# Side-chain replacements in a minibinder for an anti-sigma factor antagonist

An arginine on a loop, flanked by helices bearing leucine, isoleucine and valine, marked the binding site on the target, an anti-sigma factor antagonist from Planctomycetota. A helical minibinder of 94 residues was varied against this site. All structures and binding effects described here were computed, and none was measured in a laboratory.

Target sequence: MTERQHIVVTIIGELANVRFVDKRITDSANIEDLGEELFSLVTQDRMKHILLNFLGVEFMSSAALNKLITLDKKVKEVGGILRLCCLKDEIMEVFVLTRLNRVFDIRKTEAEALRAFGAES

Starting binder sequence: NEEEQEEEDEEIIELGEEVDEAAMRELRKAGREGKASEKIVEAANEKVGLLMISVLAMYLLGDLTAKEAKEAFEEVMREARRQARKLLRMAKSQ

Backbone model:
Amino acid sequence: MTERQHIVVTIIGELANVRFVDKRITDSANIEDLGEELFSLVTQDRMKHILLNFLGVEFMSSAALNKLITLDKKVKEVGGILRLCCLKDEIMEVFVLTRLNRVFDIRKTEAEALRAFGAES
Amino acid sequence: NEEEQEEEDEEIIELGEEVDEAAMRELRKAGREGKASEKIVEAANEKVGLLMISVLAMYLLGDLTAKEAKEAFEEVMREARRQARKLLRMAKSQ
């Protein structure tokens, strides 16, 4: 297994519950590595249900947002579900501005997101 | 059909990434030549990058056709070049 440096993954049944290591997701070299780590959840680990928990994330650049769009595409291609939770208000404002809040399924809390995954099973 | 739509979406997402990378290269080059701070260059790049994200979102939501998204990406690159010219003028004003 390849060790992941930018995310921490906890498996809950068939769900990959993901936390981000960095508070600021801005460095272009790190963003490419982050993208590869996220995509490997689908392409290598074959996960279909992914929760991205943004607790502790204070800033996310547009390049990082593009990786999330690509991840959502890959998850949908395998019939899976991607949800986000715990977005800081400042980050959520960027999602609203760009309409990403309409693209992604965003829940306020981790508990709410986990309930949504439980209702899907 | 769904396979053709999935391939088209992948093409548009990849094009968005290419545009973002091209814009970043132009802004960073202009920033170096204009001796702009990294903070100013990052702000210009973020502004252009958020425009690109908005185009992708509108396309994925069905508000833009693929053709319209490609045209909008050309507008994003024009904005990047406009920002690059601003960065170059900073050196001249000093």
């Amino acid at each position: 297994m390849t060790e992941r440096q930018h995310i921490v993954v906890t498996i809950i049944g068939e769900l990959a519950n993901v936390r981000f290591v960095d508070k600021r997701i801005t460095d272009s070299a790190n963003i490419e590595d982050l993208g590869e780590e996220l995509f490997s959840l689908v392409t290598q680990d074959r996960m279909k249900h992914i929760l991205l928990n943004f607790l502790g994330v204070e800033f996310m650049s547009s390049a990082a947002l593009n990786k999330l769009i690509t991840l959502d595409k890959k998850v949908k291609e395998v019939g899976g579900i991607l949800r986000l939770c715990c977005l800081k208000d400042e980050i959520m404002e960027v999602f609203v501005l760009t309409r990403l809040n309409r693209v992604f399924d965003i829940r306020k809390t981790e508990a709410e997101a986990l309930r949504a995954f439980g209702a899907e099973s | 059909n769904e396979e053709e739509q999935e391939e088209e979406d992948e093409e548009i997402i990849e094009l968005g990434e290419e545009v973002d990378e091209a814009a970043m290269r132009e802004l960073r080059k202009a920033g170096r030549e204009g001796k702009a701070s990294e903070k100013i260059v990052e702000a210009a790049n973020e502004k252009v990058g958020l425009l690109m994200i908005s185009v992708l979102a509108m396309y994925l939501l069905g508000d833009l056709t693929a053709k319209e998204a490609k045209e909008a990406f050309e507008e994003v690159m024009r904005e990047a070049r406009r920002q690059a010219r601003k960065l170059l003028r900073m050196a001249k004003s000093q």

Every replacement was made in the binder, and each variant was built on and compared with the best design so far.

## Contacts with K73, R99 and N66

D9→Q removed a first-helix carboxylate that lay against target K73. The variant's predicted hold on the target was far weaker. No reliable complex emerged, and the loss of a negative charge near the lysine was one possible cause.

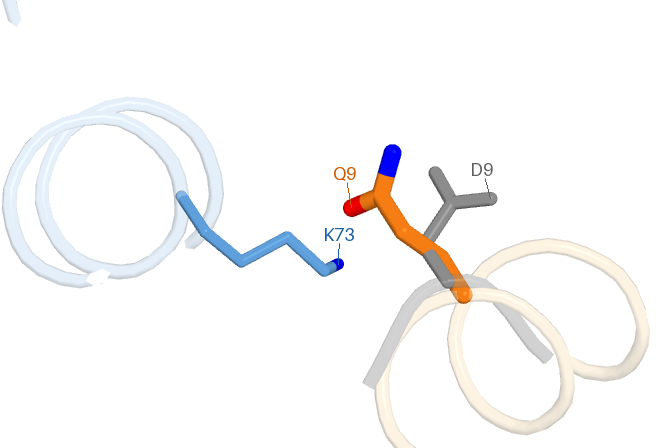
D9→Q laid onto the earlier design's pose near target K73, with the old side chain gray, the new one orange and target residues blue. Dashes in these pictures mark polar contacts in a single prediction; the text counts only contacts that most of the models share.

A57→E enlarged a second-helix alanine that rested on target R99. Judged against the best design so far, the modelled hold was far looser. The binder found no dependable placement despite the complementary charge, suggesting too little room for glutamate.

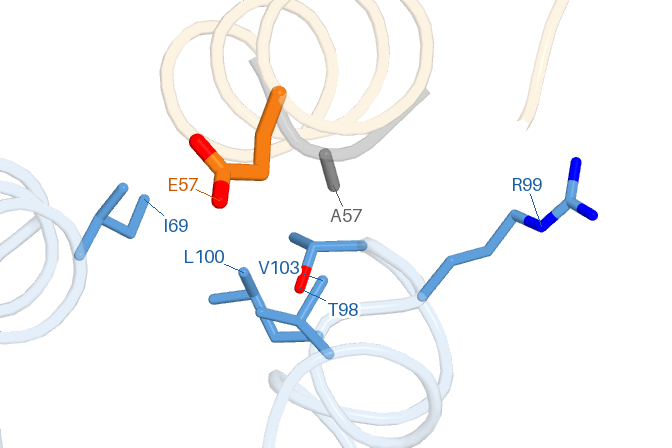
A57→E with target T98, R99 and L100.

D9→S/E17→Y replaced two first-helix acids, one against target K73 and the other hydrogen-bonded to target N66. Adding the pair was predicted to make binding far weaker. The binding mode became uncertain, and the effects of the two replacements could not be separated.

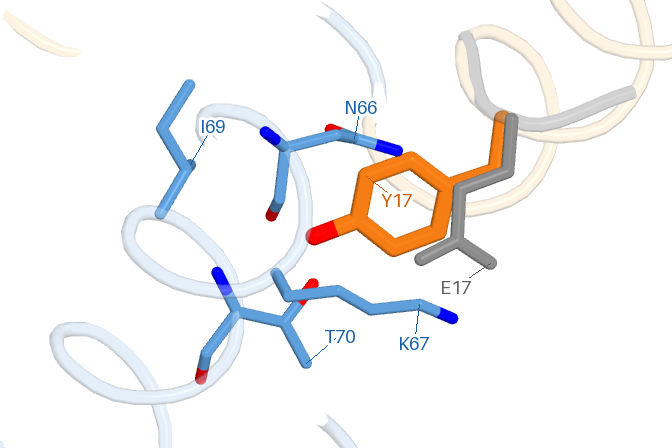
E17→Y laid onto the earlier pose, with target N66, K67, I69 and T70.

E17→P changed only the hydrogen-bonding partner of target N66. Predicted affinity fell sharply, and no convincing complex formed. Proline could not make the side-chain bond and probably also disturbed the helix.

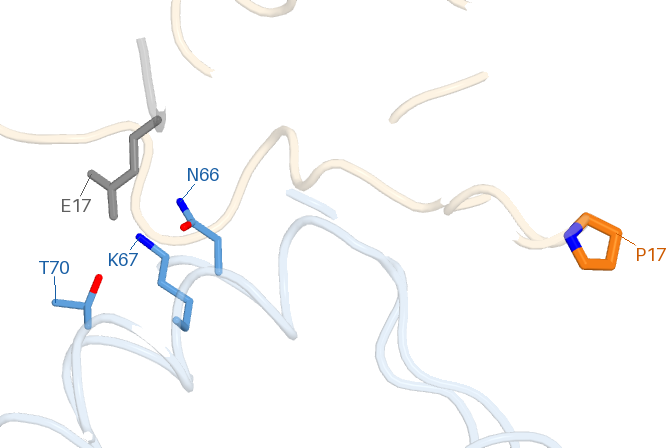
E17→P laid onto the earlier pose, with target N66, K67 and T70.

## The hydrophobic patch and neighboring S62

I53→F enlarged a second-helix residue nestled among target L65, N66, I69, T98 and L100. The variant's computed hold was far weaker, with no trustworthy pose. The rigid ring was probably too large or the wrong shape for this space.

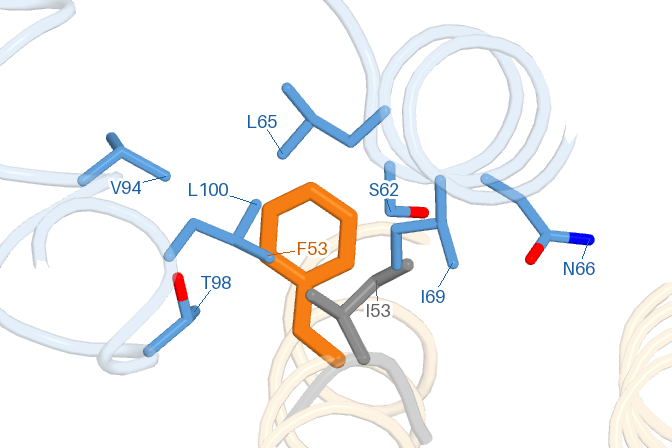
I53→F laid onto the earlier pose, with target L65, N66, I69, T98 and L100.

I53→D put a short acid into the same largely nonpolar surroundings. Its predicted hold was also far looser, and its placement unresolved. Burying a charge would be costly, and the two variants together suggested that both shape and hydrophobicity mattered.

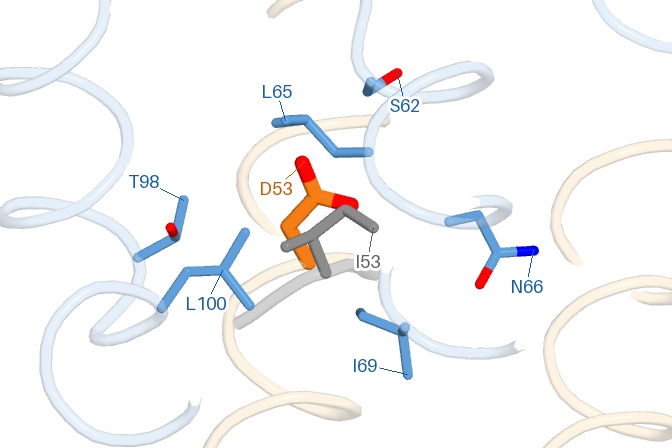
I53→D laid onto the earlier pose, with target L65, N66, I69, T98 and L100.

A57→R substituted a long, positive side chain for the alanine against target R99. It was expected to make binding far weaker, and gave no reliable complex. Repulsion may have contributed, but the similar result with glutamate pointed to size as the shared problem.

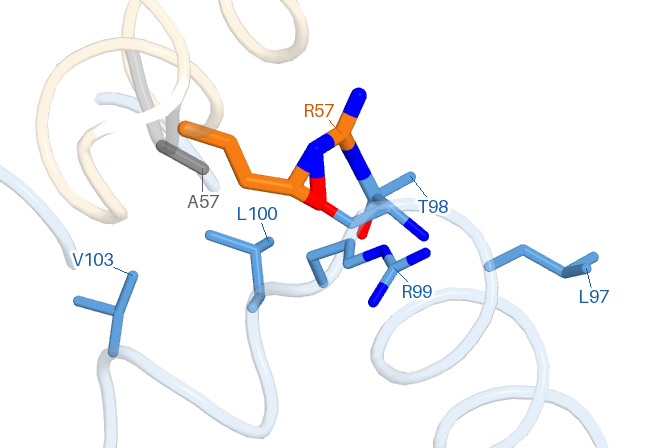
A57→R with target T98, R99 and L100.

E46→S/G49→Q altered the second helix, where E46 touched target S61 and hydrogen-bonded to the side chain and backbone of target S62, which G49 only grazed. Modelled affinity fell steeply, and the pose was uncertain. Lost hydrogen bonds, crowding at position 49 or both could have been responsible.

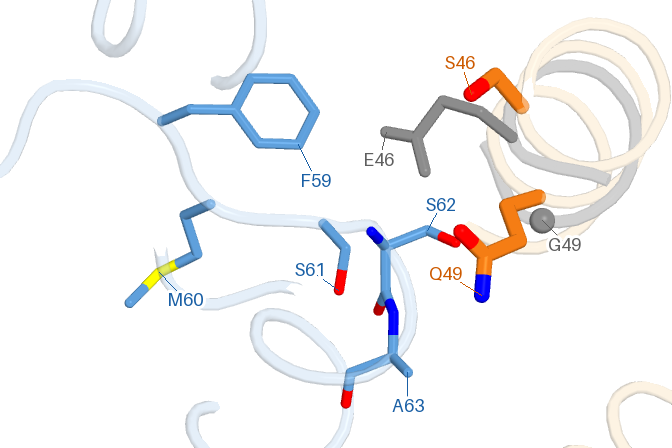
E46→S/G49→Q laid onto the earlier pose, with target S61, S62 and A63.

## The flanks at K73 and R102

I13→E charged a first-helix position that lay against target I69 and K73. The predicted hold was essentially unchanged, and the replacement was not kept. E13 formed a salt bridge with K73 but left I69. Binder D9 lost its K73 contact, while binder E6 and E10 no longer sat near the like-charged target E77. These gains and losses may have cancelled.

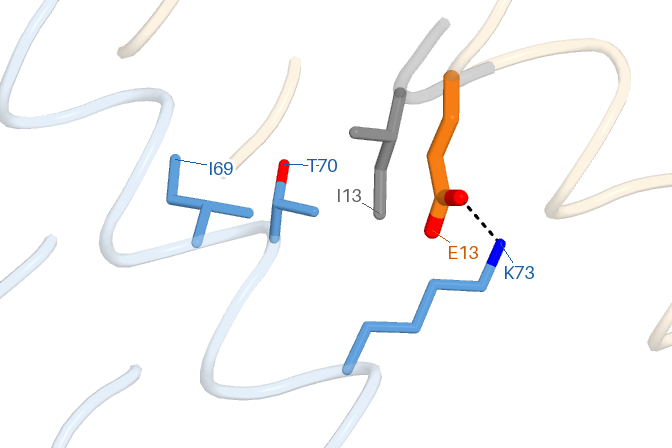
I13→E with target I69, T70 and K73.

D63→S neutralized a binder loop residue that only brushed target R102. The modelled hold was looser than that of the best design so far. S63 made no lasting contact, and binder D9 lost touch with K73. The aspartate may have offered useful attraction to the nearby arginines despite its slight contact.

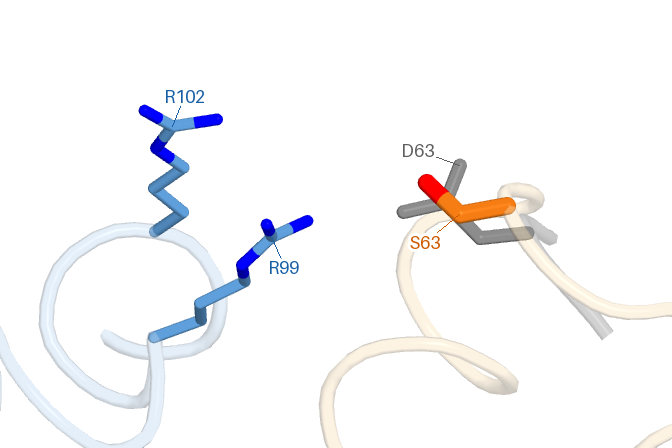
D63→S with target R99 and R102.

E21→Q/L61→V neutralized a first-helix glutamate near the like-charged target E32 and shortened a second-helix leucine lying on target R99, R102 and V103. The pair was predicted to make binding tighter, and this variant became the best design so far. Q21 had no persistent contact, V61 retained R102 and V103, and binder L60 now reached V103. Reduced repulsion and a closer fit were both plausible, but neither replacement was tested alone.

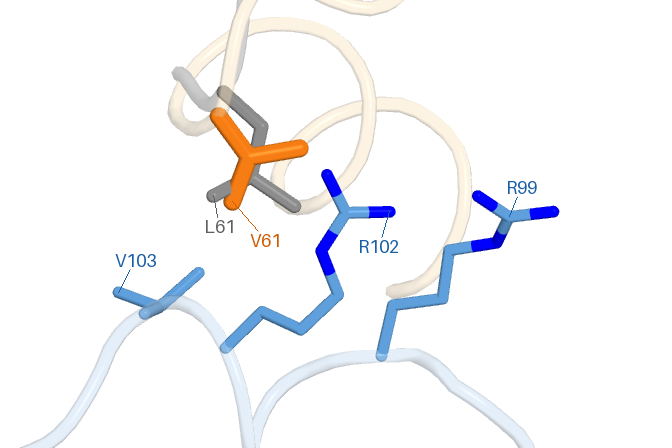
L61→V with target R99, R102 and V103.

## Around T98 and R99

S54→L enlarged a second-helix serine in marginal contact with target L97 and T98. Computed affinity stayed about level, and serine was retained. Leucine settled against T98 and R99, so the added contact brought no evident benefit.

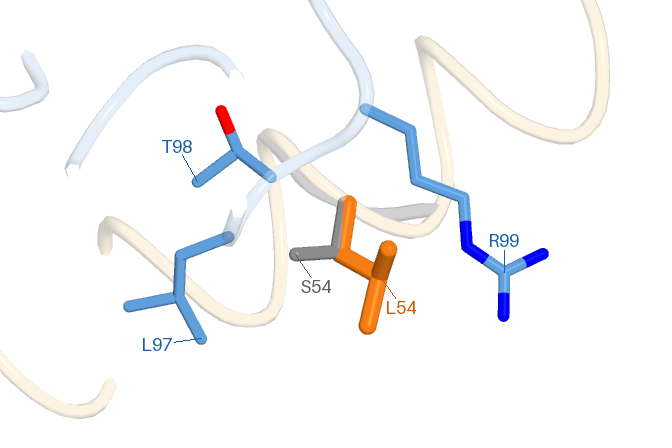
S54→L with target L97, T98 and R99.

M58→D placed an acid where a second-helix methionine had leaned on target R99. The variant's predicted hold was stronger, and the replacement was carried forward. D58 kept the contact and added a salt bridge, while binder D63 gave up a bridge it had by then formed with R99. Binder A57 also gained contact with target L100. Position 58 seemed better placed than 57 to present a carboxylate to the arginine.

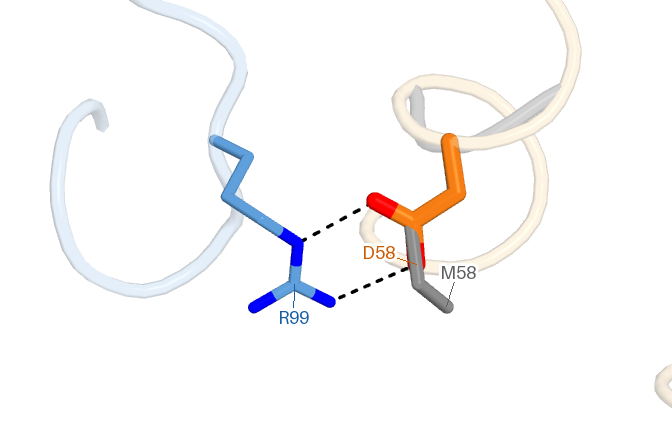
M58→D with target R99.

## The face from S62 to K73

M52→Q made a second-helix residue polar where it rested against target N66. The modelled hold was firmer, and this variant became the best design so far. Q52 itself hardly touched N66. Elsewhere in the binder, D20 came against target S62 and hydrogen-bonded to it, M24 met target D27, and E46 lost its S61 contact and its bond to the S62 backbone. The gain may have reflected a small shift of the binder, since the glutamine's own contacts did not explain it.

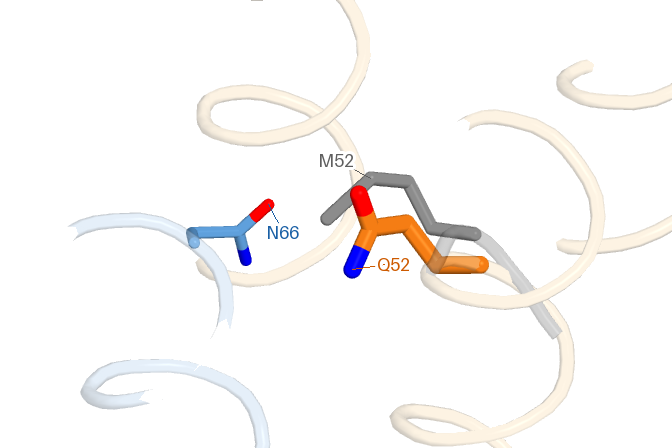
M52→Q with target N66.

I13→Q/G49→D replaced the isoleucine against target I69 and K73 and the glycine that skimmed target S62. Adding both was predicted to make binding far weaker. Q13 hydrogen-bonded to target T70, binder D49 and E46 bonded to S62, and binder E10 reached K73. However, binder E17 lost its contact with N66 and its salt bridge to target K67, though it also moved away from E32. Since position 13 had tolerated glutamate, crowding at 49 was a possible cause, but it was not isolated.

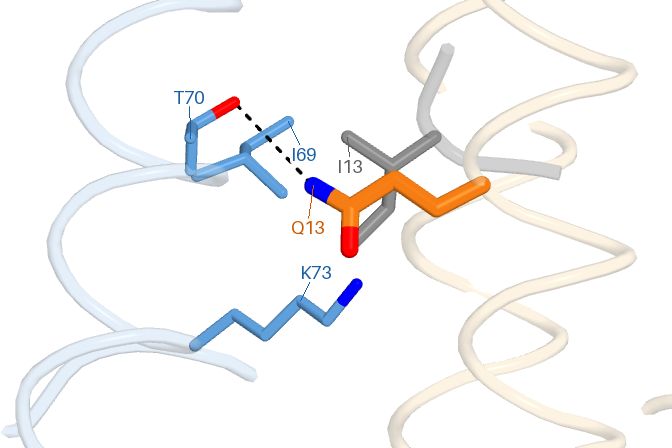
I13→Q with target I69, T70 and K73.

## From L97 to V103

A57→S added a hydroxyl to the alanine now lying against target R99 and L100. Predicted affinity stayed about level, and alanine was kept. Serine hydrogen-bonded to the backbone of target T98 and stayed on R99 but lost L100. Its tolerance fitted the inference that this position needed a small residue.

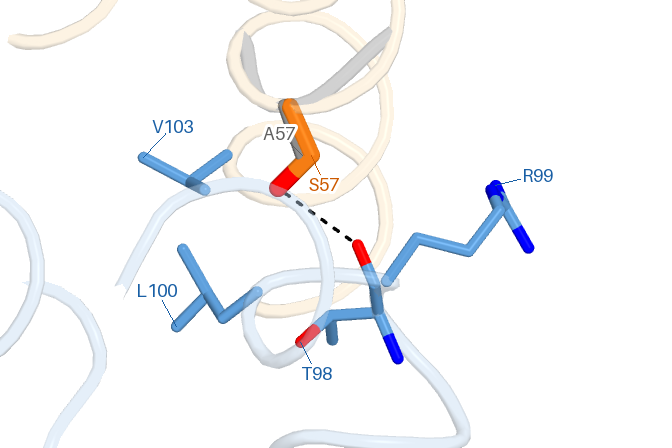
A57→S with target T98, R99 and L100.

S54→F/L60→N changed the serine at the edge of target L97, T98 and R99 and the second-helix leucine on target V103. The variant's computed hold was weaker. F54 lay on T98 and R99, and N60 remained on V103, but binder D20 and M24 lost their packing against S62 and D27. Because leucine had been tolerated at 54, placing a polar amide against valine was a plausible cause, although the larger ring could not be excluded.

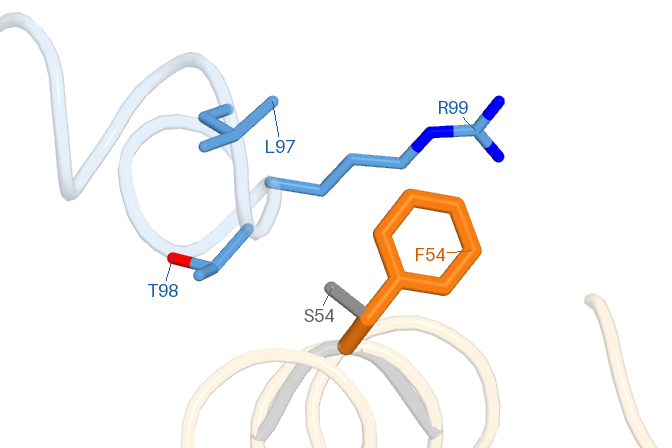
S54→F with target L97, T98 and R99.

## What the target favored

The best design overall carried E21→Q/M52→Q/M58→D/L61→V. It was predicted to bind far better than the starting design, with a confidently modelled interface.

Final binder sequence: NEEEQEEEDEEIIELGEEVDQAAMRELRKAGREGKASEKIVEAANEKVGLLQISVLADYLVGDLTAKEAKEAFEEVMREARRQARKLLRMAKSQ

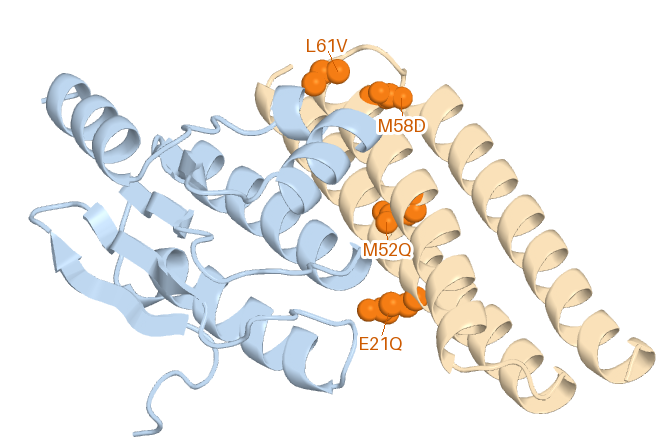
The final complex, with the target pale blue, the binder pale orange and side chains that differ from the start as orange spheres.

The predictions favored a closely fitted nonpolar center. Binder I53 lay against target L65, N66, T98 and L100, supported by L50 on V94 and T98, L56 and I13 on I69, and L60 on V103. Binder position 57 called for alanine or serine beside R99.

Around that center, the models favored acids facing the target's basic residues: binder D58 at R99, D63 at R102, D9 at K73 and E17 at K67. Binder D20 supplied a hydrogen bond to S62, and binder R28 paired with target D27. Glutamine was preferred to methionine at 52, while glutamine at 21 and valine at 61 were supported only as a pair.

The predictions argued against phenylalanine or aspartate at 53, long charged side chains at 57, proline at 17, and removal of the acids at 9 and 63. Both variants that replaced G49 fared poorly, although each carried another change. New contacts at 13, 54 and 57 brought no predicted gain in binding.